# Nanobody swaps against a methylated-DNA--[protein]-cysteine S-methyltransferase

Target methyltransferase: MARELRSKSFDEKVWLKLKEIPYGRVTTYKAIAIALGKPNAARAVGNACRKNPSAPDVPCHRVVKSNGGLGGYAKGPKRKKLLLQSEGVEIKNGVVENFYKILLKPRHI

Starting nanobody: QVQLVESGGGLVQAEGSLRLSCLVSGDVSNLNIVGWYRQAPGKQREFVARIDVLGDKDYADSVRGRFTISKDNSKKTLYLQMGSLQPEDTAVYYCRLQYYRDYWGQGTQVTVSS

A model of the two together, with the target as the first chain:
């Protein structure tokens, strides 16, 4: 067969995109939605992240809100903050510092 | 400059035990987030055990109850105590440290014979 006919679920596609986010970088729920060709699906991306069976190795903690606010995490917000800080991501008042310098755009995911 | 060196691997019979060590050298004050991973021939590297950012221990289902992760901050050493070993546990075992960067050891071979 020259072409694969099987497709992955939306959640599985999200989890594959999460693997593209390098250590010490972040992206947004919206950026992942755009990268998947579903620009209005940011909430569904968030739901997929919460269902991530392989956190933190599949790095859903590296996905934040478009304004740089942390958002939720499958294992709780305290762990998300500490994980990001351990990766050198600075967080002040619940917001990623230097957000635009470490943000990955949809093209890079 | 941080380096991780695993030791304690070897050949062991099924149902046997082995203790892996991972010595962390370099400018590291604490072993905050550490783990063990393994890779069998022809397979992807898989998670085995972790001490997470809050100090909680997590295990892959395939090893839960048989393996114990621990650390000694004063010796900068991570351990994996492996009990009730089975042939399916045969792999190269890697330690991992997350400390501002992601650091990996070179691996130590564990071979479990039937």
């Amino acid at each position: 067969m020259a072409r694969e006919l099987r497709s992955k679920s939306f959640d599985e596609k999200v989890w594959l995109k999460l693997k593209e986010i390098p250590y010490g970088r972040v992206t947004t729920y919206k950026a992942i939605a755009i990268a998947l060709g579903k620009p209005n699906a940011a909430r569904a991306v968030g739901n997929a992240c919460r269902k991530n069976p392989s956190a933190p190795d599949v790095p859903c903690h590296r996905v934040v809100k478009s304004n740089g606010g942390l958002g939720g995490y499958a294992k709780g917000p305290k762990r998300k903050k500490l994980l990001l800080q351990s990766e050198g991501v600075e967080i002040k008042n619940g917001v990623v510092e230097n957000f635009y310098k470490i943000l990955l755009k949809p093209r890079h995911i | 400059q941080v380096q991780l060196v695993e030791s304690g691997g070897g050949l062991v019979q099924a149902e046997g035990s082995l203790r892996l060590s991972c010595l962390v050298s370099g400018d590291v004050s604490n072993l905050n987030i550490v783990g063990w991973y393994r890779q069998a021939p022809g397979k992807q590297r898989e998670f085995v055990a972790r001490i997470d950012v809050l100090g909680d221990k997590d295990y892959a289902d395939s090893v839960r109850g048989r393996f114990t992760i621990s650390k000694d901050n004063s010796k900068k050493t991570l351990y994996l105590q492996m009990g009730s070993l089975q042939p399916e546990d045969t792999a190269v075992y890697y330690c991992r440290l997350q400390y501002y960067r992601d650091y990996w050891g070179q691996g130590t071979q564990v071979t479990v014979s039937s």

The site comprised a helical stretch of the target, from Lys78 to Glu87, and loop residues including Tyr23, Pro56, Asp57, Arg62 and Lys75. The nanobody met it mainly through its CDR2 and CDR3 loops. Numbering runs sequentially along each chain and follows no antibody scheme.

Binding was never measured, and every structure and outcome here came from a predictive model. Each round began from the incumbent, the best design so far, and was compared with it. All swaps were in the binder.

## CDR2 and the charged contacts

Round 1 put lysine in place of Arg96, a CDR3 residue that formed a salt bridge with target Asp57. After this swap, the binder was predicted to bind more loosely, and the incumbent stayed. The model could not place the variant with confidence. Lysine keeps the charge, so arginine's longer reach or flat, branched tip may have mattered.

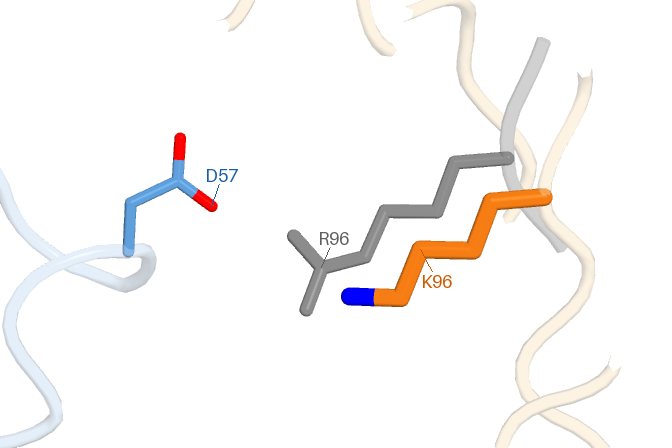
Lysine in place of Arg96 near target Asp57, with the old side chain gray, the new one orange and the target blue. The close-ups each come from a single predicted structure, whose polar contacts are dashed; a bond that most other predictions lack is treated as absent in the text.

Round 2 introduced tyrosine in place of Asp52 and tryptophan in place of Leu54. Asp52 had formed a salt bridge with target Arg79, while Leu54 lay against target Lys78, Arg79 and Leu82. The pair made a looser predicted binder and was discarded. No reliable complex emerged. Lost charge pairing or added bulk could have been responsible.

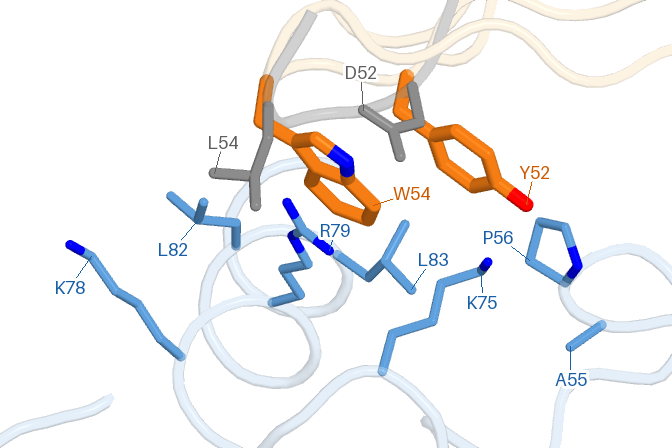
Tyrosine at 52 and tryptophan at 54, with target Lys78, Arg79 and Leu82.

Round 3 put proline in place of Lys57, a CDR2 residue with no stable target contact. The model expected binding to rise, and the variant became the incumbent. Pro57 made no lasting contact either, although binder Val53 now also reached target Leu83. Proline restricts the backbone and may have steadied the loop, and removing a positive charge may have suited this basic region. The contacts alone did not explain the gain.

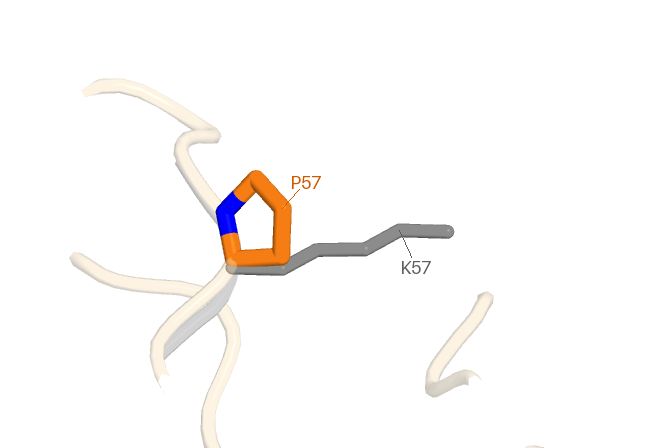
Proline in place of Lys57, with no target residue close enough to draw.

Round 4 tried tyrosine in place of Leu54, the residue resting on target Lys78, Arg79 and Leu82. Modelled binding dropped sharply, and leucine was kept. The variant's position on the target was uncertain. Leucine's branched shape probably fitted the hydrocarbon parts of these side chains in a way that a rigid ring could not.

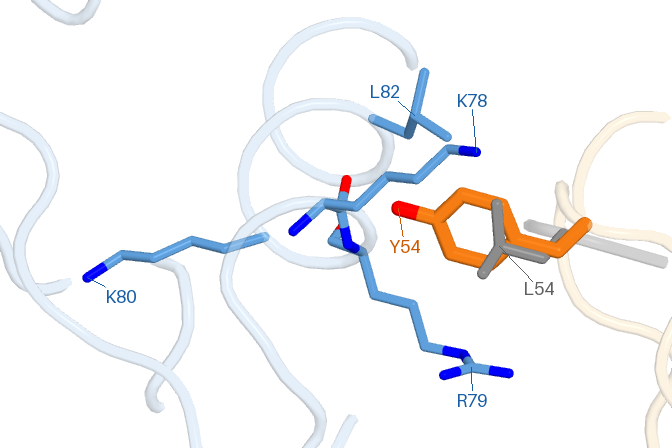
Tyrosine in place of Leu54, overlaid on the earlier pose beside target Lys78, Arg79 and Leu82.

Round 5 put leucine in place of Asp58, the salt-bridge partner of target Lys75. After this swap, predicted binding was far looser, and the incumbent stood. No dependable binding geometry was found. Leucine cannot pair with a charge, so Lys75 was presumably left near binder Arg50 with nothing to offset their repulsion.

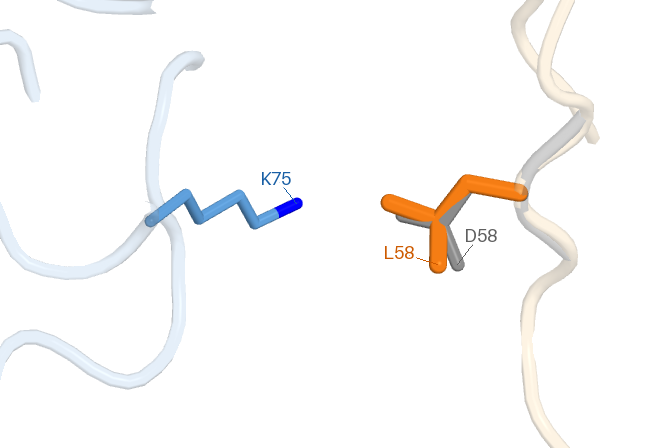
Leucine in place of Asp58, overlaid on the earlier pose beside target Lys75.

## CDR3 and the surface around target Tyr23

Round 6 combined glutamate in place of Asp58, arginine in place of Tyr100 and glutamate in place of Asp102. Besides the bridge from Asp58 to target Lys75, the old contacts were Asp102 against target Tyr23, and Tyr100 against target Gly88 with a backbone-to-backbone hydrogen bond to target Ser86. The set left predicted binding neither tighter nor looser and was not adopted. Glu58 kept the bridge, but Arg100 only grazed Ser86 and Glu102 only grazed Tyr23.

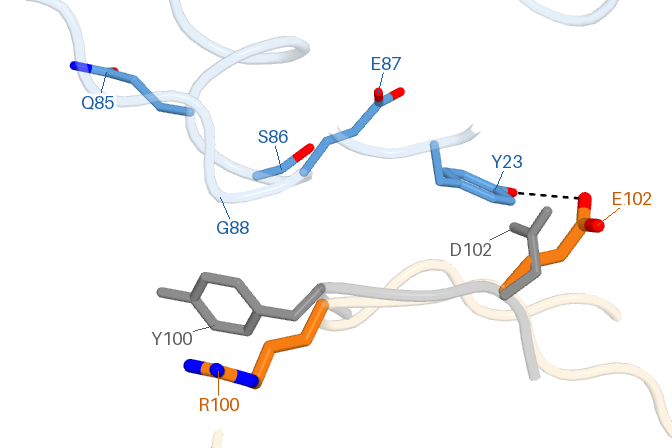
Arginine at 100 and glutamate at 102, with target Tyr23, Ser86 and Gly88.

Round 7 used just glutamate in place of Asp58 and arginine in place of Tyr100, changing the same contacts with target Lys75, Ser86 and Gly88. The model expected binding to hold, and the incumbent remained. Glu58 again paired with Lys75, while Arg100 brushed target Tyr23 and Ser86. Either acid therefore seemed acceptable at 58, and the comparison with round 6 suggested that Glu102 mattered little in this setting.

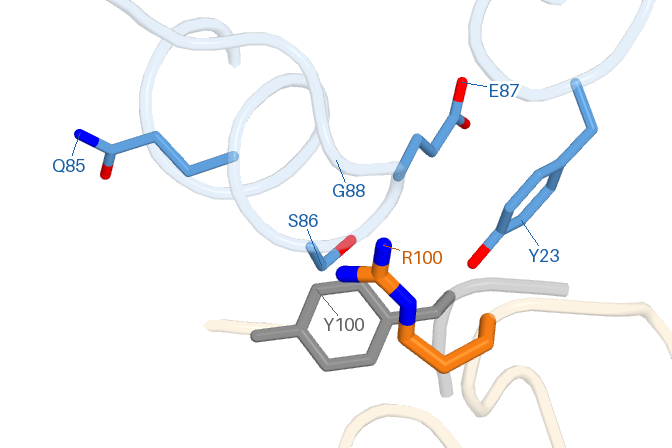
Arginine in place of Tyr100, with target Tyr23, Ser86 and Gly88.

Round 8 tried tryptophan in place of Asp52, methionine in place of Val53 and tyrosine in place of Gln98. Asp52 had paired with target Arg79, Val53 had touched target Arg79, Leu82 and Leu83, and Gln98 had rested on target Tyr23. Computed binding dropped steeply, and none of the swaps was kept. The model gave no trustworthy arrangement. All three side chains grew and an acid was lost, so crowding and unpaired charge were both plausible causes.

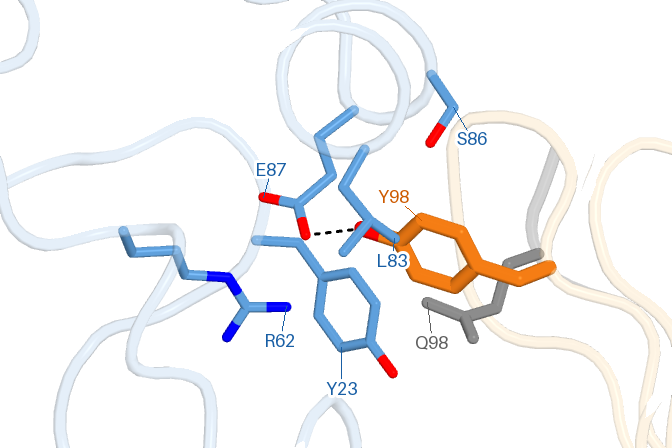
Tyrosine in place of Gln98, with target Tyr23, Arg62 and Ser86.

Round 9 introduced glutamate in place of Asp58, serine in place of Gln98 and glutamate in place of Asp102. Asp58 had bridged to target Lys75, and the other two had lain against target Tyr23. After these swaps, the binder was predicted to bind tighter, and all three were carried forward.

Both glutamates preserved the old contacts. Ser98 still touched Tyr23 and added hydrogen bonds to it and to target Ser86, suggesting that a short hydroxyl side chain suited the spot, though serine was never tested alone. The gain came even though binder Arg96 lost its bridge to target Asp57 and sat near the like-charged target Arg62. That bridge was apparently dispensable here.

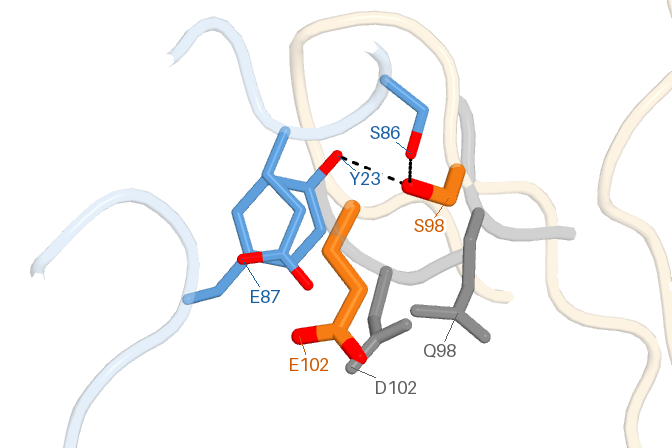
Serine at 98 and glutamate at 102, with target Tyr23, Ser86 and Glu87.

## The loops along the target helix

Round 10 put tyrosine in place of Leu54 and glutamine in place of Tyr99. Leu54 now lay against target Lys78 and Arg79, while Tyr99 had only glancing contact with target Tyr23 and Ser86. The pair made a far looser predicted binder and was dropped. The complex could not be modelled confidently. Tyr54 alone had produced a similar loss, so little could be inferred about Gln99.

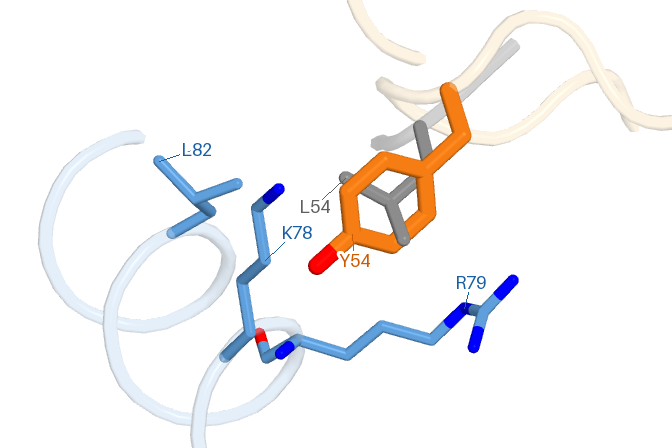
Tyrosine in place of Leu54, overlaid on the earlier pose beside target Lys78, Arg79 and Leu82.

Round 11 combined isoleucine in place of Leu54 with phenylalanine in place of both Ser98 and Glu102. Leu54 had touched target Lys78 and Arg79, Ser98 had hydrogen-bonded to target Tyr23 and Ser86, and Glu102 had rested on Tyr23. The model expected binding to fall a long way, and the incumbent stayed. No reliable placement resulted. Phenylalanine could not supply serine's side-chain hydrogen bonds, but the other ring or isoleucine's different branching may also have contributed.

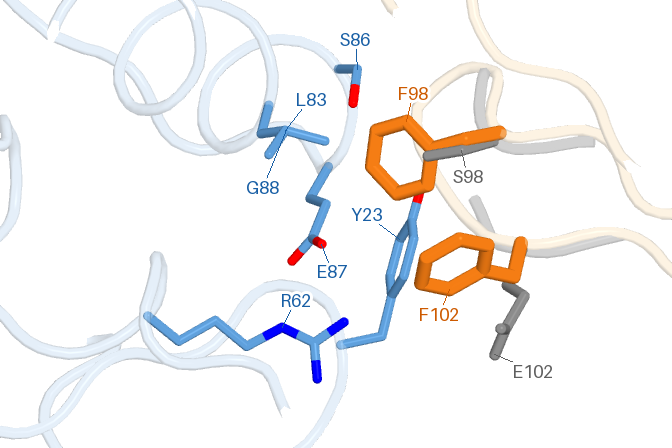
Phenylalanine at 98 and 102, overlaid on the earlier pose beside target Tyr23, Arg62 and Ser86.

Round 12 tried phenylalanine in place of Leu54, glycine in place of Tyr100 and threonine in place of Arg101. Leu54 had met target Lys78 and Arg79, while the backbones of Tyr100 and Arg101 had hydrogen-bonded to target Ser86 and Tyr23, respectively. Modelled binding dropped sharply, and the set was rejected. The docking was uncertain. A ring at 54 may again have fitted poorly, or glycine may have made CDR3 too flexible.

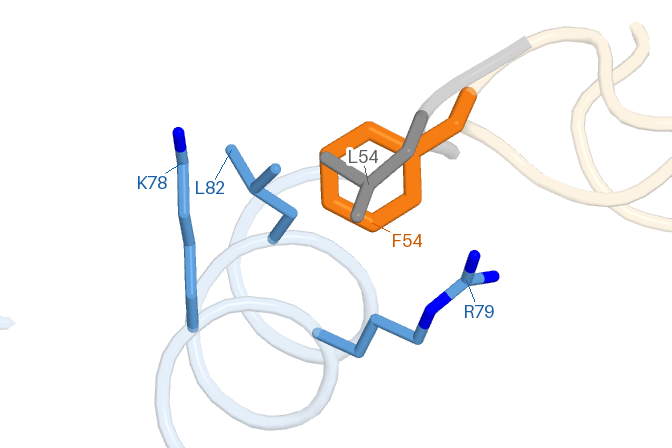
Phenylalanine in place of Leu54, with target Lys78, Arg79 and Leu82.

Round 13 introduced tyrosine in place of Leu54, proline in place of Arg96 and leucine in place of Arg101. The old residues had, in order, touched target Lys78 and Arg79, sat near target Arg62, and made a backbone hydrogen bond to target Tyr23. After these swaps, predicted binding was much weaker, and the incumbent stood. No convincing complex formed in the model. Tyr54 could have accounted for the loss, though proline may also have distorted the base of CDR3.

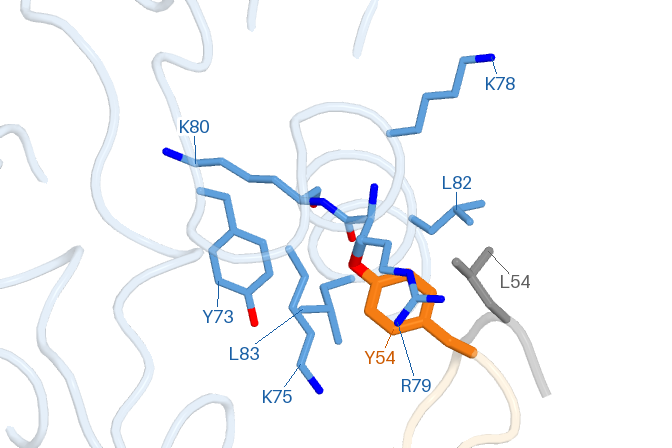
Tyrosine in place of Leu54, with target Lys78, Arg79 and Leu82.

Round 14 put asparagine in place of Val53, which touched target Arg79 and Leu82, and arginine in place of Ser98, which hydrogen-bonded to target Tyr23 and Ser86. The pair made a much looser predicted binder and was not kept. The model settled on no reliable orientation. Asparagine brought a polar group to a hydrophobic contact, and arginine brought bulk and positive charge toward target Arg62. Either could have been costly.

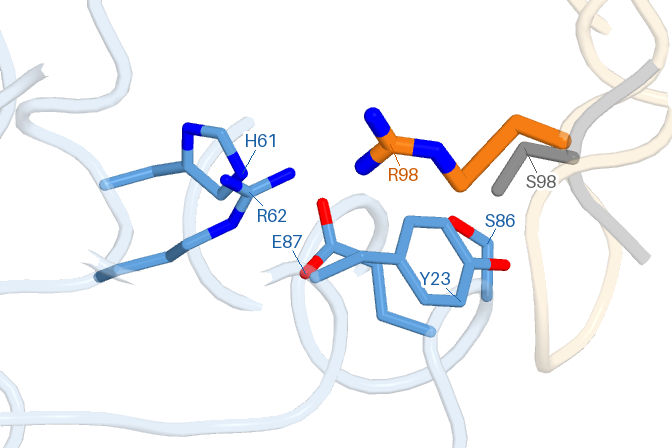
Arginine in place of Ser98, overlaid on the earlier pose beside target Tyr23, Arg62 and Ser86.

Round 15 combined isoleucine in place of Arg50 with tryptophan in place of both Ser98 and Arg101. Arg50 had lain against target Pro56 and bridged to target Asp57, close to target Lys75. Ser98 had bonded to target Tyr23 and Ser86, and Arg101 to Tyr23 through its backbone. The model expected binding to fall steeply, and the incumbent remained. The variant could not be positioned with confidence. Losing the remaining bridge to Asp57 or crowding CDR3 with large rings could explain this.

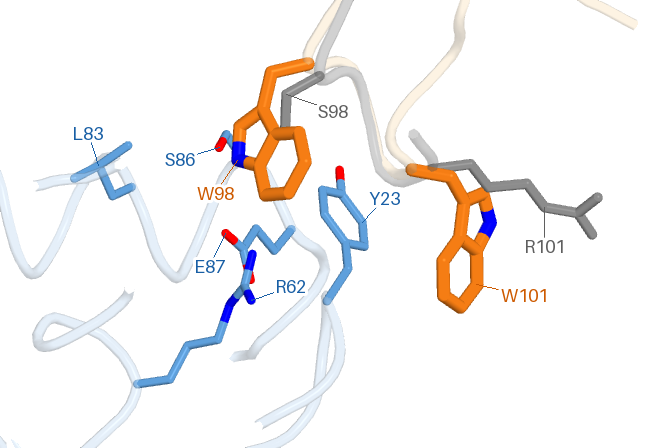
Tryptophan at 98 and 101, overlaid on the earlier pose beside target Tyr23, Arg62 and Ser86.

Round 16 tried histidine in place of Ile33 and asparagine in place of Tyr100. Ile33, in CDR1, had rested on target Leu83 and Ser86, and Tyr100 had shared a backbone-to-backbone hydrogen bond with Ser86. Modelled binding rose, and the variant became the incumbent.

His33 kept the Leu83 contact and added a hydrogen bond to Ser86, while Asn100 preserved the backbone bond. Binder Leu54 regained contact with target Leu82, and binder Ser98 added a bond to the Ser86 backbone. Fuller hydrogen bonding around Ser86 probably helped, although the two swaps were not tested separately.

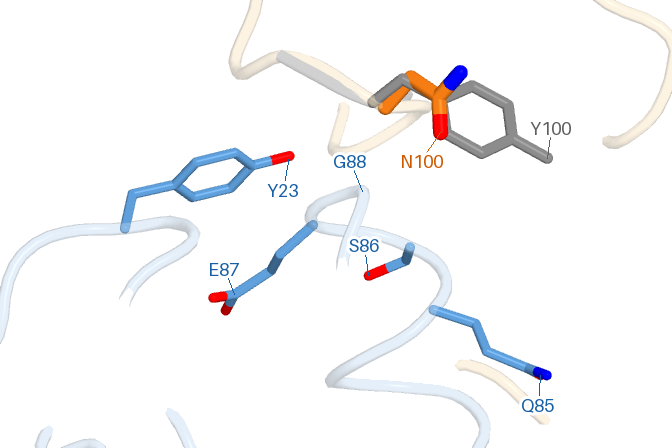
Asparagine in place of Tyr100, with target Tyr23, Ser86 and Gly88.

## The whole interface

The round 16 design was the best overall. It carried His33, Pro57, Glu58, Ser98, Asn100 and Glu102, had a confidently modelled interface, and was predicted to bind far better than the starting nanobody.

Final nanobody: QVQLVESGGGLVQAEGSLRLSCLVSGDVSNLNHVGWYRQAPGKQREFVARIDVLGDPEYADSVRGRFTISKDNSKKTLYLQMGSLQPEDTAVYYCRLSYNREYWGQGTQVTVSS

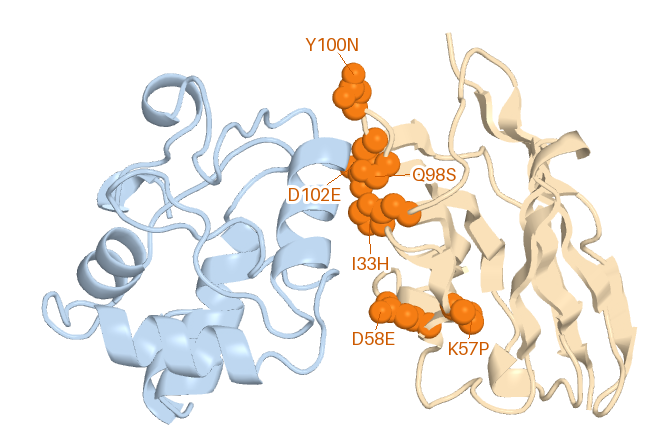
The final complex, with the target pale blue, the binder pale orange and side chains that differ from the start as orange spheres.

The predictions favored acids facing the target's basic residues: binder Asp52 and Asp56 at Arg79, and aspartate or glutamate at binder position 58 for Lys75. Binder Tyr37 and Arg50 held target Asp57, while the modest aliphatic side chains of binder Val53 and Leu54 lay along the helix around Leu82. Proline was preferred to lysine at binder position 57.

Around target Tyr23 and Ser86, the model favored hydrogen-bonding side chains, with histidine at binder position 33 and serine at 98. Binder positions 100 and 101 bonded through their backbones, and Glu102 rested on Tyr23.

The clearest swaps to avoid, each predicted to weaken binding on its own, were tyrosine at 54, leucine at 58 and lysine at 96. Other replacements of Leu54, rings at 52 and bulky residues at 98 also accompanied predicted losses, but only in combination with other swaps.